Side-chain replacements in a nanobody directed at the flagellar protein FlgN

Target, FlgN from Poribacteria bacterium (possibly a single domain): MEKDLNLLRNLIEVAHQQTGLMLQAVEAEETKTLLRLLKGREAILSRIAKLMREIDEIPADILNRLRVIAKLNQTLLRGIGLKRREIAEIMAKNDIAGKMASKYKGEKGETFPMFIDISVG

Starting binder, a nanobody of 119 residues: QVKLQESGGGLVQPGGSLRLSCASSVPLNSNVSLGWYRQAPGKQRELVAGIAGPDITFYADSVKGRFTISRDDAKNTVFLQMNSLTTEDTAVYYCNAIKIYLSGYSSYWGQGTQVTVSS

Backbone model:
Amino acid sequence: MEKDLNLLRNLIEVAHQQTGLMLQAVEAEETKTLLRLLKGREAILSRIAKLMREIDEIPADILNRLRVIAKLNQTLLRGIGLKRREIAEIMAKNDIAGKMASKYKGEKGETFPMFIDISVG
Amino acid sequence: QVKLQESGGGLVQPGGSLRLSCASSVPLNSNVSLGWYRQAPGKQRELVAGIAGPDITFYADSVKGRFTISRDDAKNTVFLQMNSLTTEDTAVYYCNAIKIYLSGYSSYWGQGTQVTVSS
């Protein structure tokens, strides 16, 4: 339905903005803030995944925006640093954006990592 | 590229109010998100409030219930309404913008505006 696509686009915009706030929290070394934002974003990504299962063909622009989120997860994890193991476990367990992007086949030479390498420093 | 200009700081008595503004040189309805930070003397800069879309906000525990973040997309401006101010709110307040690209992100800071709460 066109209403479902409009909702999906709105949810992806929210996830993008949450990712922006998470990047701010990483730059400020605000681990508690980052954890709150991470939990909120994973809830939004879960709603995205549910809605995408009801859509026969996902537009390429939506898939590309999900790939940007997945790529930025690597940046977020590298910026978290030492003693953030709990956050890393949450992100690795619930990488919804990367899992949804991996379902898209037919793209040559643009395979992004589906799992984020999390190191405790 | 992205330029941010804060305004609205000043001297105020405890219990008073101030409204901070952050004018952005780029549209707020893009891959740009904004947050308010503050830095008191001798302390690390902390994220005070953030906004992700029209209805998604974040507030630090120390300001929840007293501060309200909002945006006016037509004016490319984000506001921080600060009520019930105490001396512990004295700081330089900074606006930060995160712009997300396909290849990563960039972070932009304003020059800051001083808020002083004293008797």

The site is a helical surface of FlgN, running from Glu13 to Arg36 and including a second stretch from Arg65 to Thr75. It mixes leucines and valines with glutamines and charged side chains. Numbering is sequential along each chain and follows no antibody scheme. All structures and binding effects described here are computed, and none is measured in a laboratory.

Each candidate makes one replacement in the binder and is compared with the parent sequence, meaning the best design up to that point.

The first candidate, with glycine in place of Pro54, is predicted to bind more weakly than the parent sequence. This CDR2 proline has no steady contact with the target, yet without it the binder has no reliable pose. Its rigid ring may help hold the loop in shape.

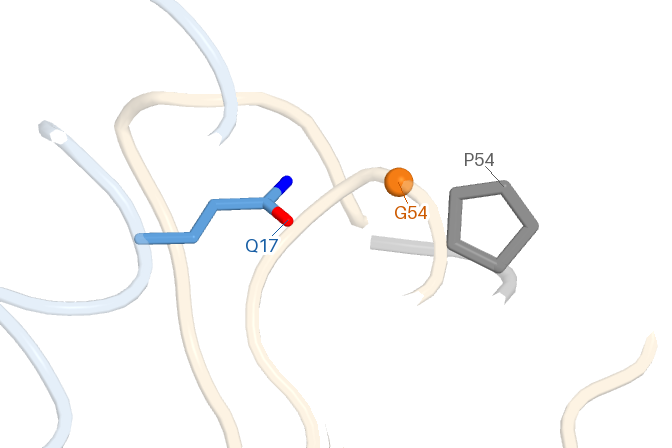
Glycine in place of Pro54, overlaid on the parent pose near target Gln17, with the old side chain gray, the new one orange and target residues blue. Only one of the repeated predictions is pictured each time, with dashes for its possible hydrogen bonds; some don't hold up in repeat predictions, and the text doesn't count them.

Valine in place of Ser30 lowers predicted binding. The CDR1 serine only grazes target Glu13 and Gln17, and the valine candidate cannot be placed with confidence. A nonpolar branch is probably ill suited to these polar neighbors.

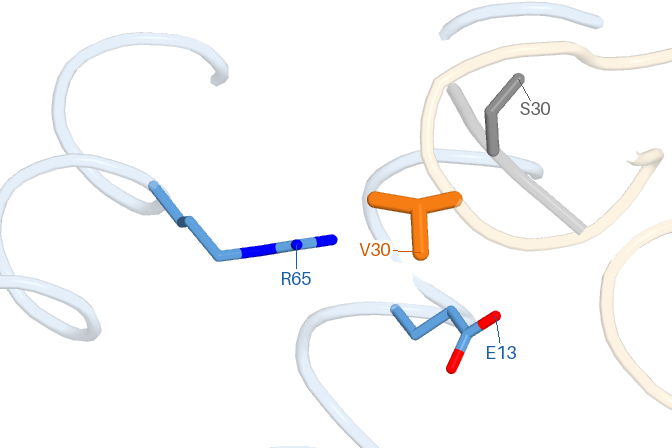
Valine in place of Ser30, with target Glu13 and Arg65.

With threonine in place of Ala52, the binder is expected to hold the target far more weakly. The CDR2 alanine rests against target Gln17, Gln18 and Leu21, whereas threonine leaves the pose uncertain. There may be little room for more than a methyl group.

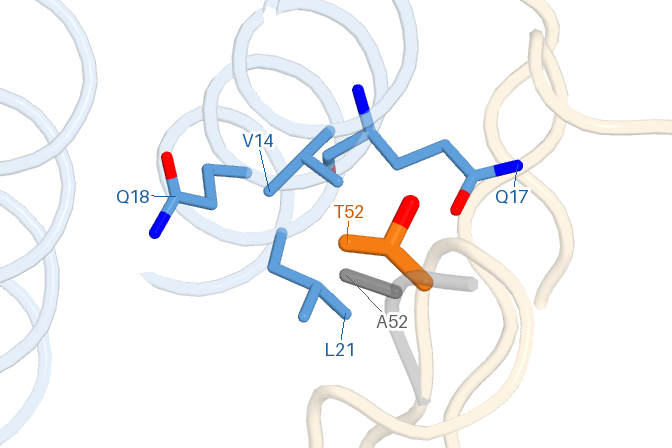
Threonine in place of Ala52, overlaid on the parent pose with target Val14, Gln17, Gln18 and Leu21.

For valine in place of Ser33, the prediction is a large reduction in binding. The CDR1 serine lightly touches target Gln17, Gly20, Leu21 and Gln24, and no dependable pose emerges with valine. Losing a hydroxyl between the glutamines could be the cause, though valine also adds bulk.

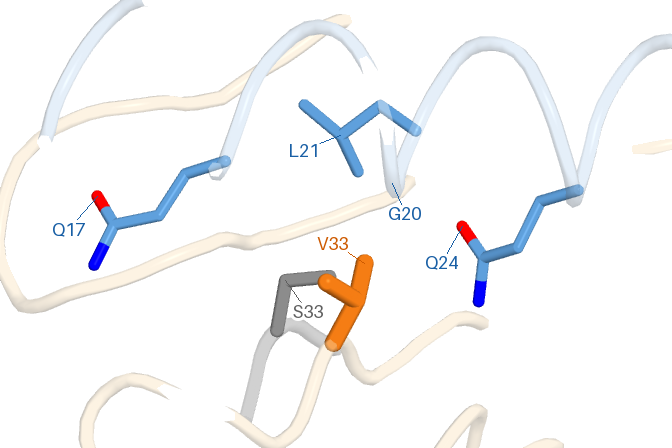
Valine in place of Ser33, with target Gln17, Gly20, Leu21 and Gln24.

According to the prediction, glycine in place of Asp55 makes the binder better at holding the target. Neither residue makes steady contact, but the backbone of binder Ala52 gains a hydrogen bond to target Gln17. Glycine may let CDR2 turn more comfortably against the helix. This candidate becomes the parent sequence.

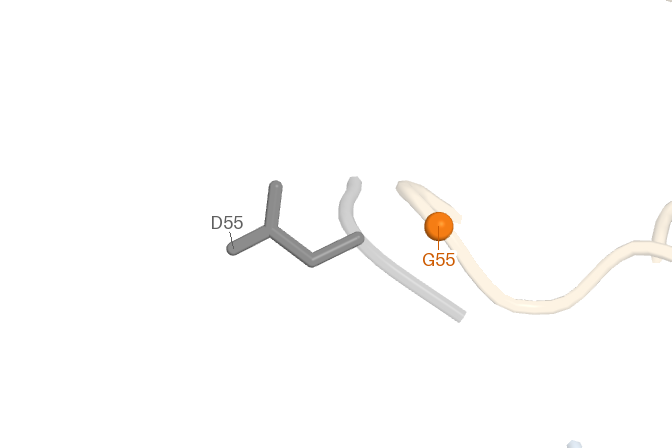
Glycine in place of Asp55, with no target residue near enough to draw.

The candidate with tyrosine in place of Gly53 is predicted to bind far more weakly than its parent. This CDR2 glycine just brushes target Gln17, and tyrosine yields no trustworthy pose. The loop may lack space for a side chain, or need a backbone shape that glycine adopts most easily.

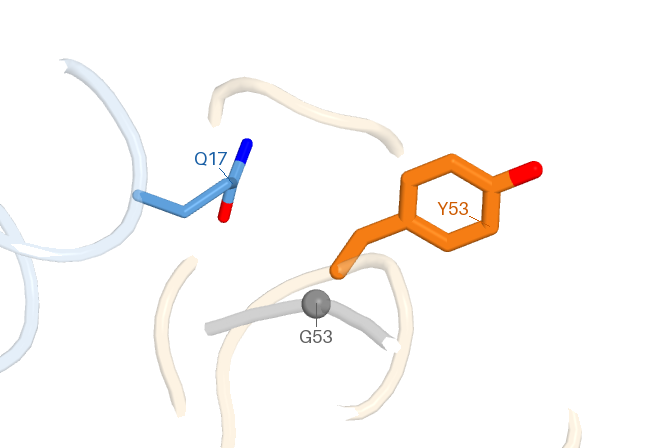
Tyrosine in place of Gly53, with target Gln17.

Threonine in place of Gly53 also lowers predicted binding sharply. The light contact with target Gln17 again gives way to an unresolved pose. Since a much smaller side chain fares similarly, the position probably depends on glycine itself.

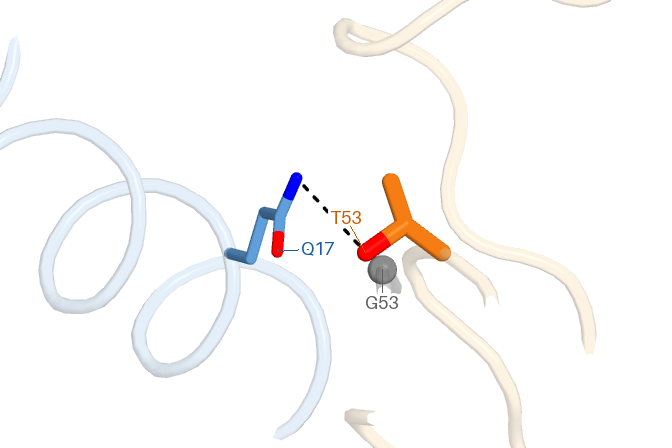
Threonine in place of Gly53, with target Gln17.

With isoleucine in place of Tyr105, modelled binding is much weaker. Both residues pack against target Leu23 and Thr75 from CDR3. Binder Ser107, however, loses its hydrogen bond to target Glu27, and a new one from the backbone of binder Ser30 to target His16 does not compensate. A broad ring may support this edge of the interface better than a short branched chain.

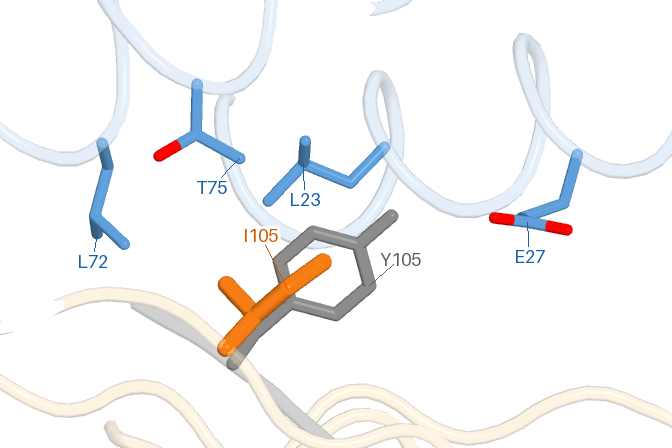
Isoleucine in place of Tyr105, with target Leu23, Glu27, Leu72 and Thr75.

For leucine in place of Ile98, the prediction is reduced binding. Either CDR3 residue lies against target Leu23 and Gln24. Binder Asn31 switches its hydrogen bond from target His16 to Arg65, while binder Ser33 loses its bond to the target Gly20 backbone and binder Ser107 its bond to target Glu27. Moving the branch point seems to shift how the loops sit.

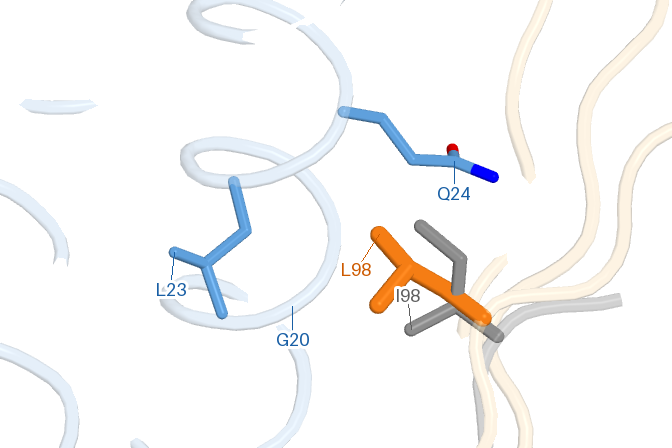
Leucine in place of Ile98, with target Gly20, Leu23 and Gln24.

By the prediction, leucine in place of Ile51 makes the binder worse at holding the target. Both make only marginal contact from CDR2 with target Leu21, so the contacts do not explain the loss.

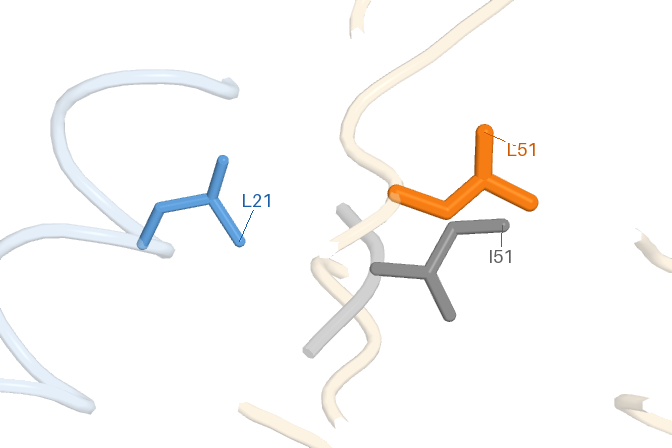
Leucine in place of Ile51, with target Leu21.

The candidate with asparagine in place of Phe58 is predicted to bind more strongly than its parent. The CDR2 phenylalanine packs against target Thr33, whereas asparagine hydrogen-bonds to target Arg36, suggesting that an amide suits this charged edge. Elsewhere, the backbone of binder Leu34 gains a bond to target Gln24, and binder Tyr105 packs against target Glu27. Binder Ser33 and Tyr37 lose their bonds to target Gln24, and Ser33 also loses its bond to the target Gly20 backbone. This rearranged candidate becomes the parent sequence.

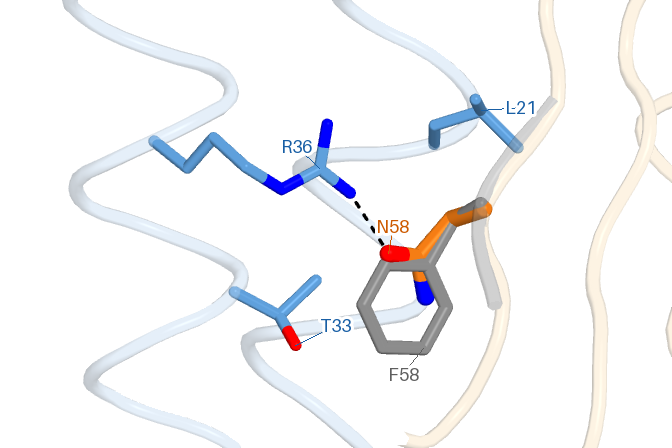
Asparagine in place of Phe58, with target Leu21, Thr33 and Arg36.

Phenylalanine in place of Asn31 lowers predicted binding. The CDR1 asparagine hydrogen-bonds to target His16 and Arg65, while the ring finds no lasting partner. Binder Val32 and Ser33 gain contacts, but the bonds from binder Ser30 to target Glu13 and binder Leu34 to target Gln24 disappear, as does the packing of binder Leu47 against target Ala28. The amide appears to help anchor this loop.

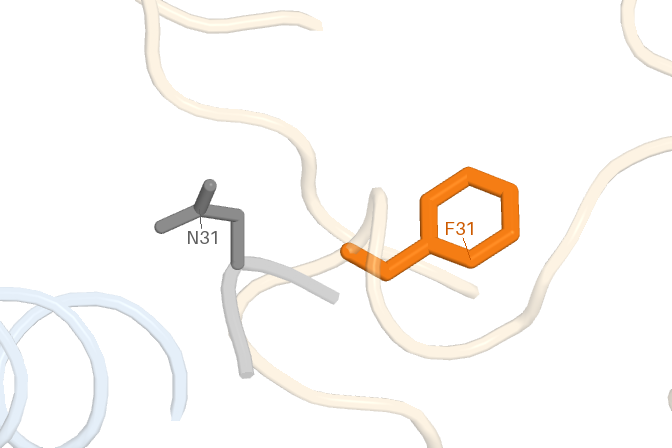
Phenylalanine in place of Asn31, with the parent overlaid on the new pose and no target residue near enough to draw.

With phenylalanine in place of Leu102, the binder is expected to hold the target about as strongly as before. The CDR3 leucine skims target Val68 and Lys71, and the ring packs against target Val68 and Phe112. The extra contact brings no clear gain, and leucine stays.

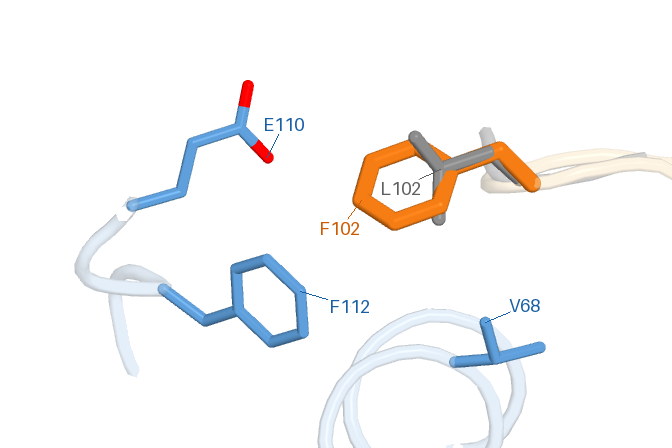
Phenylalanine in place of Leu102, with target Val68, Glu110 and Phe112.

For threonine in place of Ser33, the prediction is enhanced binding. In this parent the serine packs against target Gly20, and threonine extends the contact to target Leu21 and Gln24. Valine is similar in shape but fared much worse in an earlier parent, so the benefit plausibly comes from adding a methyl group while keeping the hydroxyl. This candidate becomes the parent sequence.

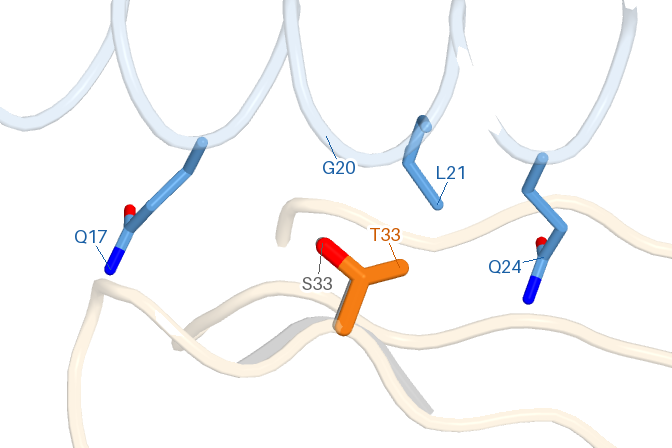
Threonine in place of Ser33, with target Gln17, Gly20, Leu21 and Gln24.

According to the prediction, tyrosine in place of Gly35 makes the binder far worse at holding the target. The glycine, at the end of CDR1, lightly touches target Gln24, and tyrosine leaves no convincing pose. The ring probably takes up space that the helix needs.

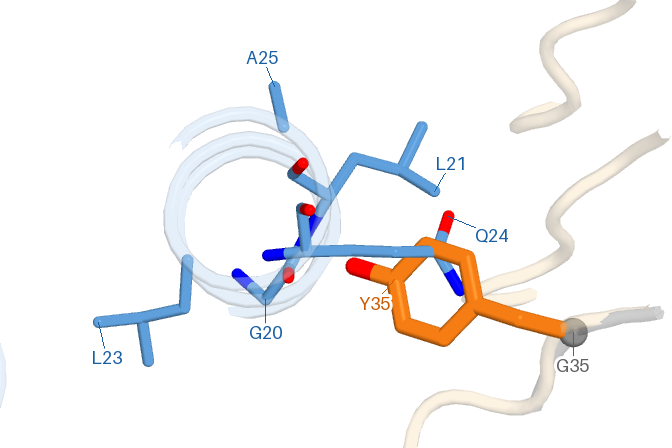
Tyrosine in place of Gly35, overlaid on the parent pose with target Gly20, Leu21, Leu23, Gln24 and Ala25.

The candidate with leucine in place of Ile56 is predicted to bind about as strongly as its parent. The CDR2 isoleucine packs against target Gln17, Gln18 and Leu21, while leucine reaches target Val14 and Gln17. One patch of contact seems to substitute for the other, and isoleucine is retained.

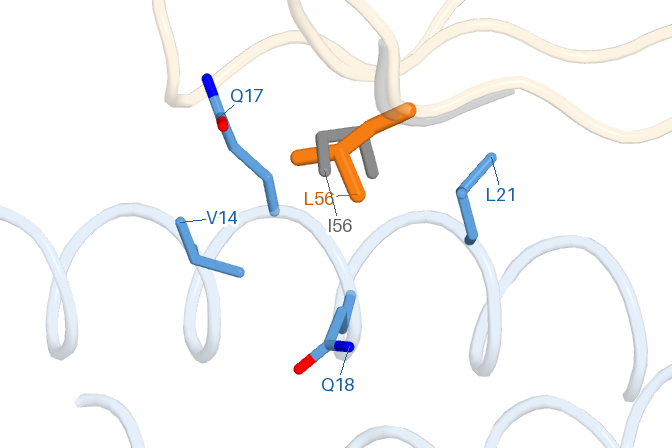
Leucine in place of Ile56, with target Val14, Gln17, Gln18 and Leu21.

Isoleucine in place of Ala52 greatly lowers predicted binding. Alanine packs against target Gln17 and Leu21 and bonds to Gln17 through its backbone, but the isoleucine candidate has no secure pose. Polar threonine and nonpolar isoleucine both fare badly here, which points to size or branching as the problem.

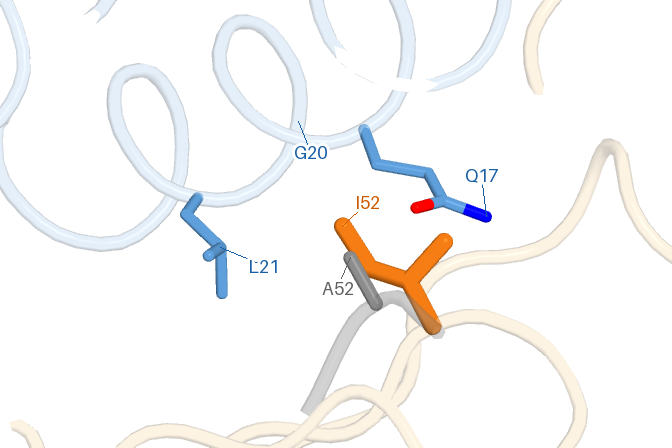
Isoleucine in place of Ala52, with target Gln17, Gly20 and Leu21.

With tryptophan in place of Tyr105, modelled binding is about as strong as before. Tryptophan preserves the packing against target Leu23, Glu27 and Thr75 and the hydrogen bond to Glu27, and also reaches target Leu76. Binder Leu102 gains packing against target Val68, but binder Ala52 loses its bond to target Gln17 and binder Ile100 its packing against target His16. Either hydrogen-bonding aromatic seems to serve, and tyrosine stays.

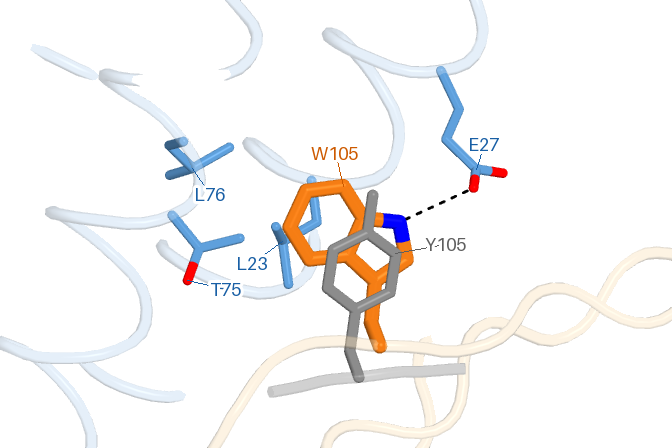
Tryptophan in place of Tyr105, with target Leu23, Glu27, Thr75 and Leu76.

For phenylalanine in place of Leu102, now in the parent carrying Thr33, the prediction is essentially unchanged binding. The ring turns the leucine's glancing contact with target Val68 and Lys71 into firmer packing. As this again gives no advantage, the position is probably peripheral, and leucine is kept.

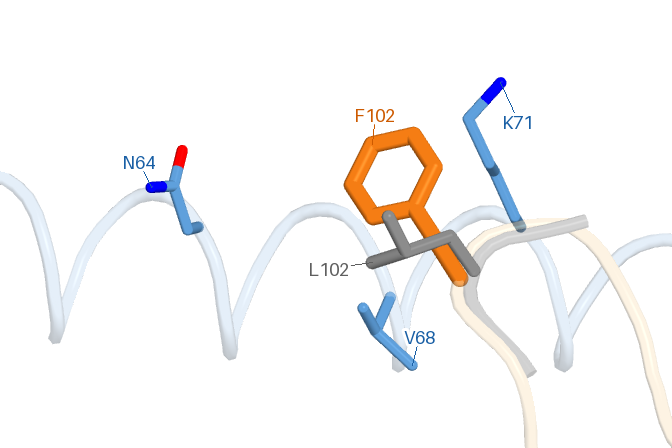
Phenylalanine in place of Leu102, with target Asn64, Val68 and Lys71.

The best design overall carries glycine in place of Asp55, asparagine in place of Phe58 and threonine in place of Ser33. It is predicted to bind far more strongly than the starting binder, with a confidently modelled interface.

Final binder: QVKLQESGGGLVQPGGSLRLSCASSVPLNSNVTLGWYRQAPGKQRELVAGIAGPGITNYADSVKGRFTISRDDAKNTVFLQMNSLTTEDTAVYYCNAIKIYLSGYSSYWGQGTQVTVSS

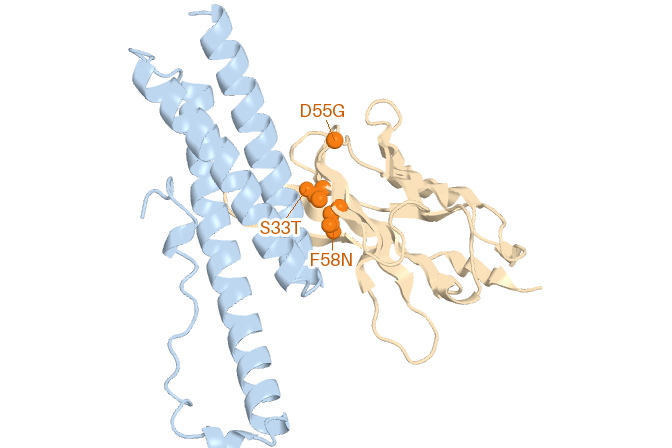
The final complex, with the target pale blue, the binder pale orange and side chains that differ from the start as orange spheres.

The predictions favor a binder that fits closely along the target helix from Gln17 to Gln24. On the binder, this means small residues at Gly35, Ala52 and Gly53, threonine at 33, and a CDR2 turn with Pro54 followed by Gly55. The binder's Ile56 covers target Leu21, with leucine an acceptable alternative, while its Ile98 and Ile100 cover target Leu23 and its framework Tyr37 and Leu47 rest against target Ala28. A large aromatic able to donate a hydrogen bond is favored at binder position 105.

Around this core, the predictions favor polar side chains: binder Ser30 for target Glu13, binder Asn31 for target His16, binder Asn58 for target Arg36 and binder Ser107 for target Glu27. They disfavor added bulk at binder positions 35, 52 and 53, nonpolar replacements at 30, 31 and 33, isoleucine at 105, and leucine at 51 or 98. A larger ring at 102 adds contact without a predicted gain in binding.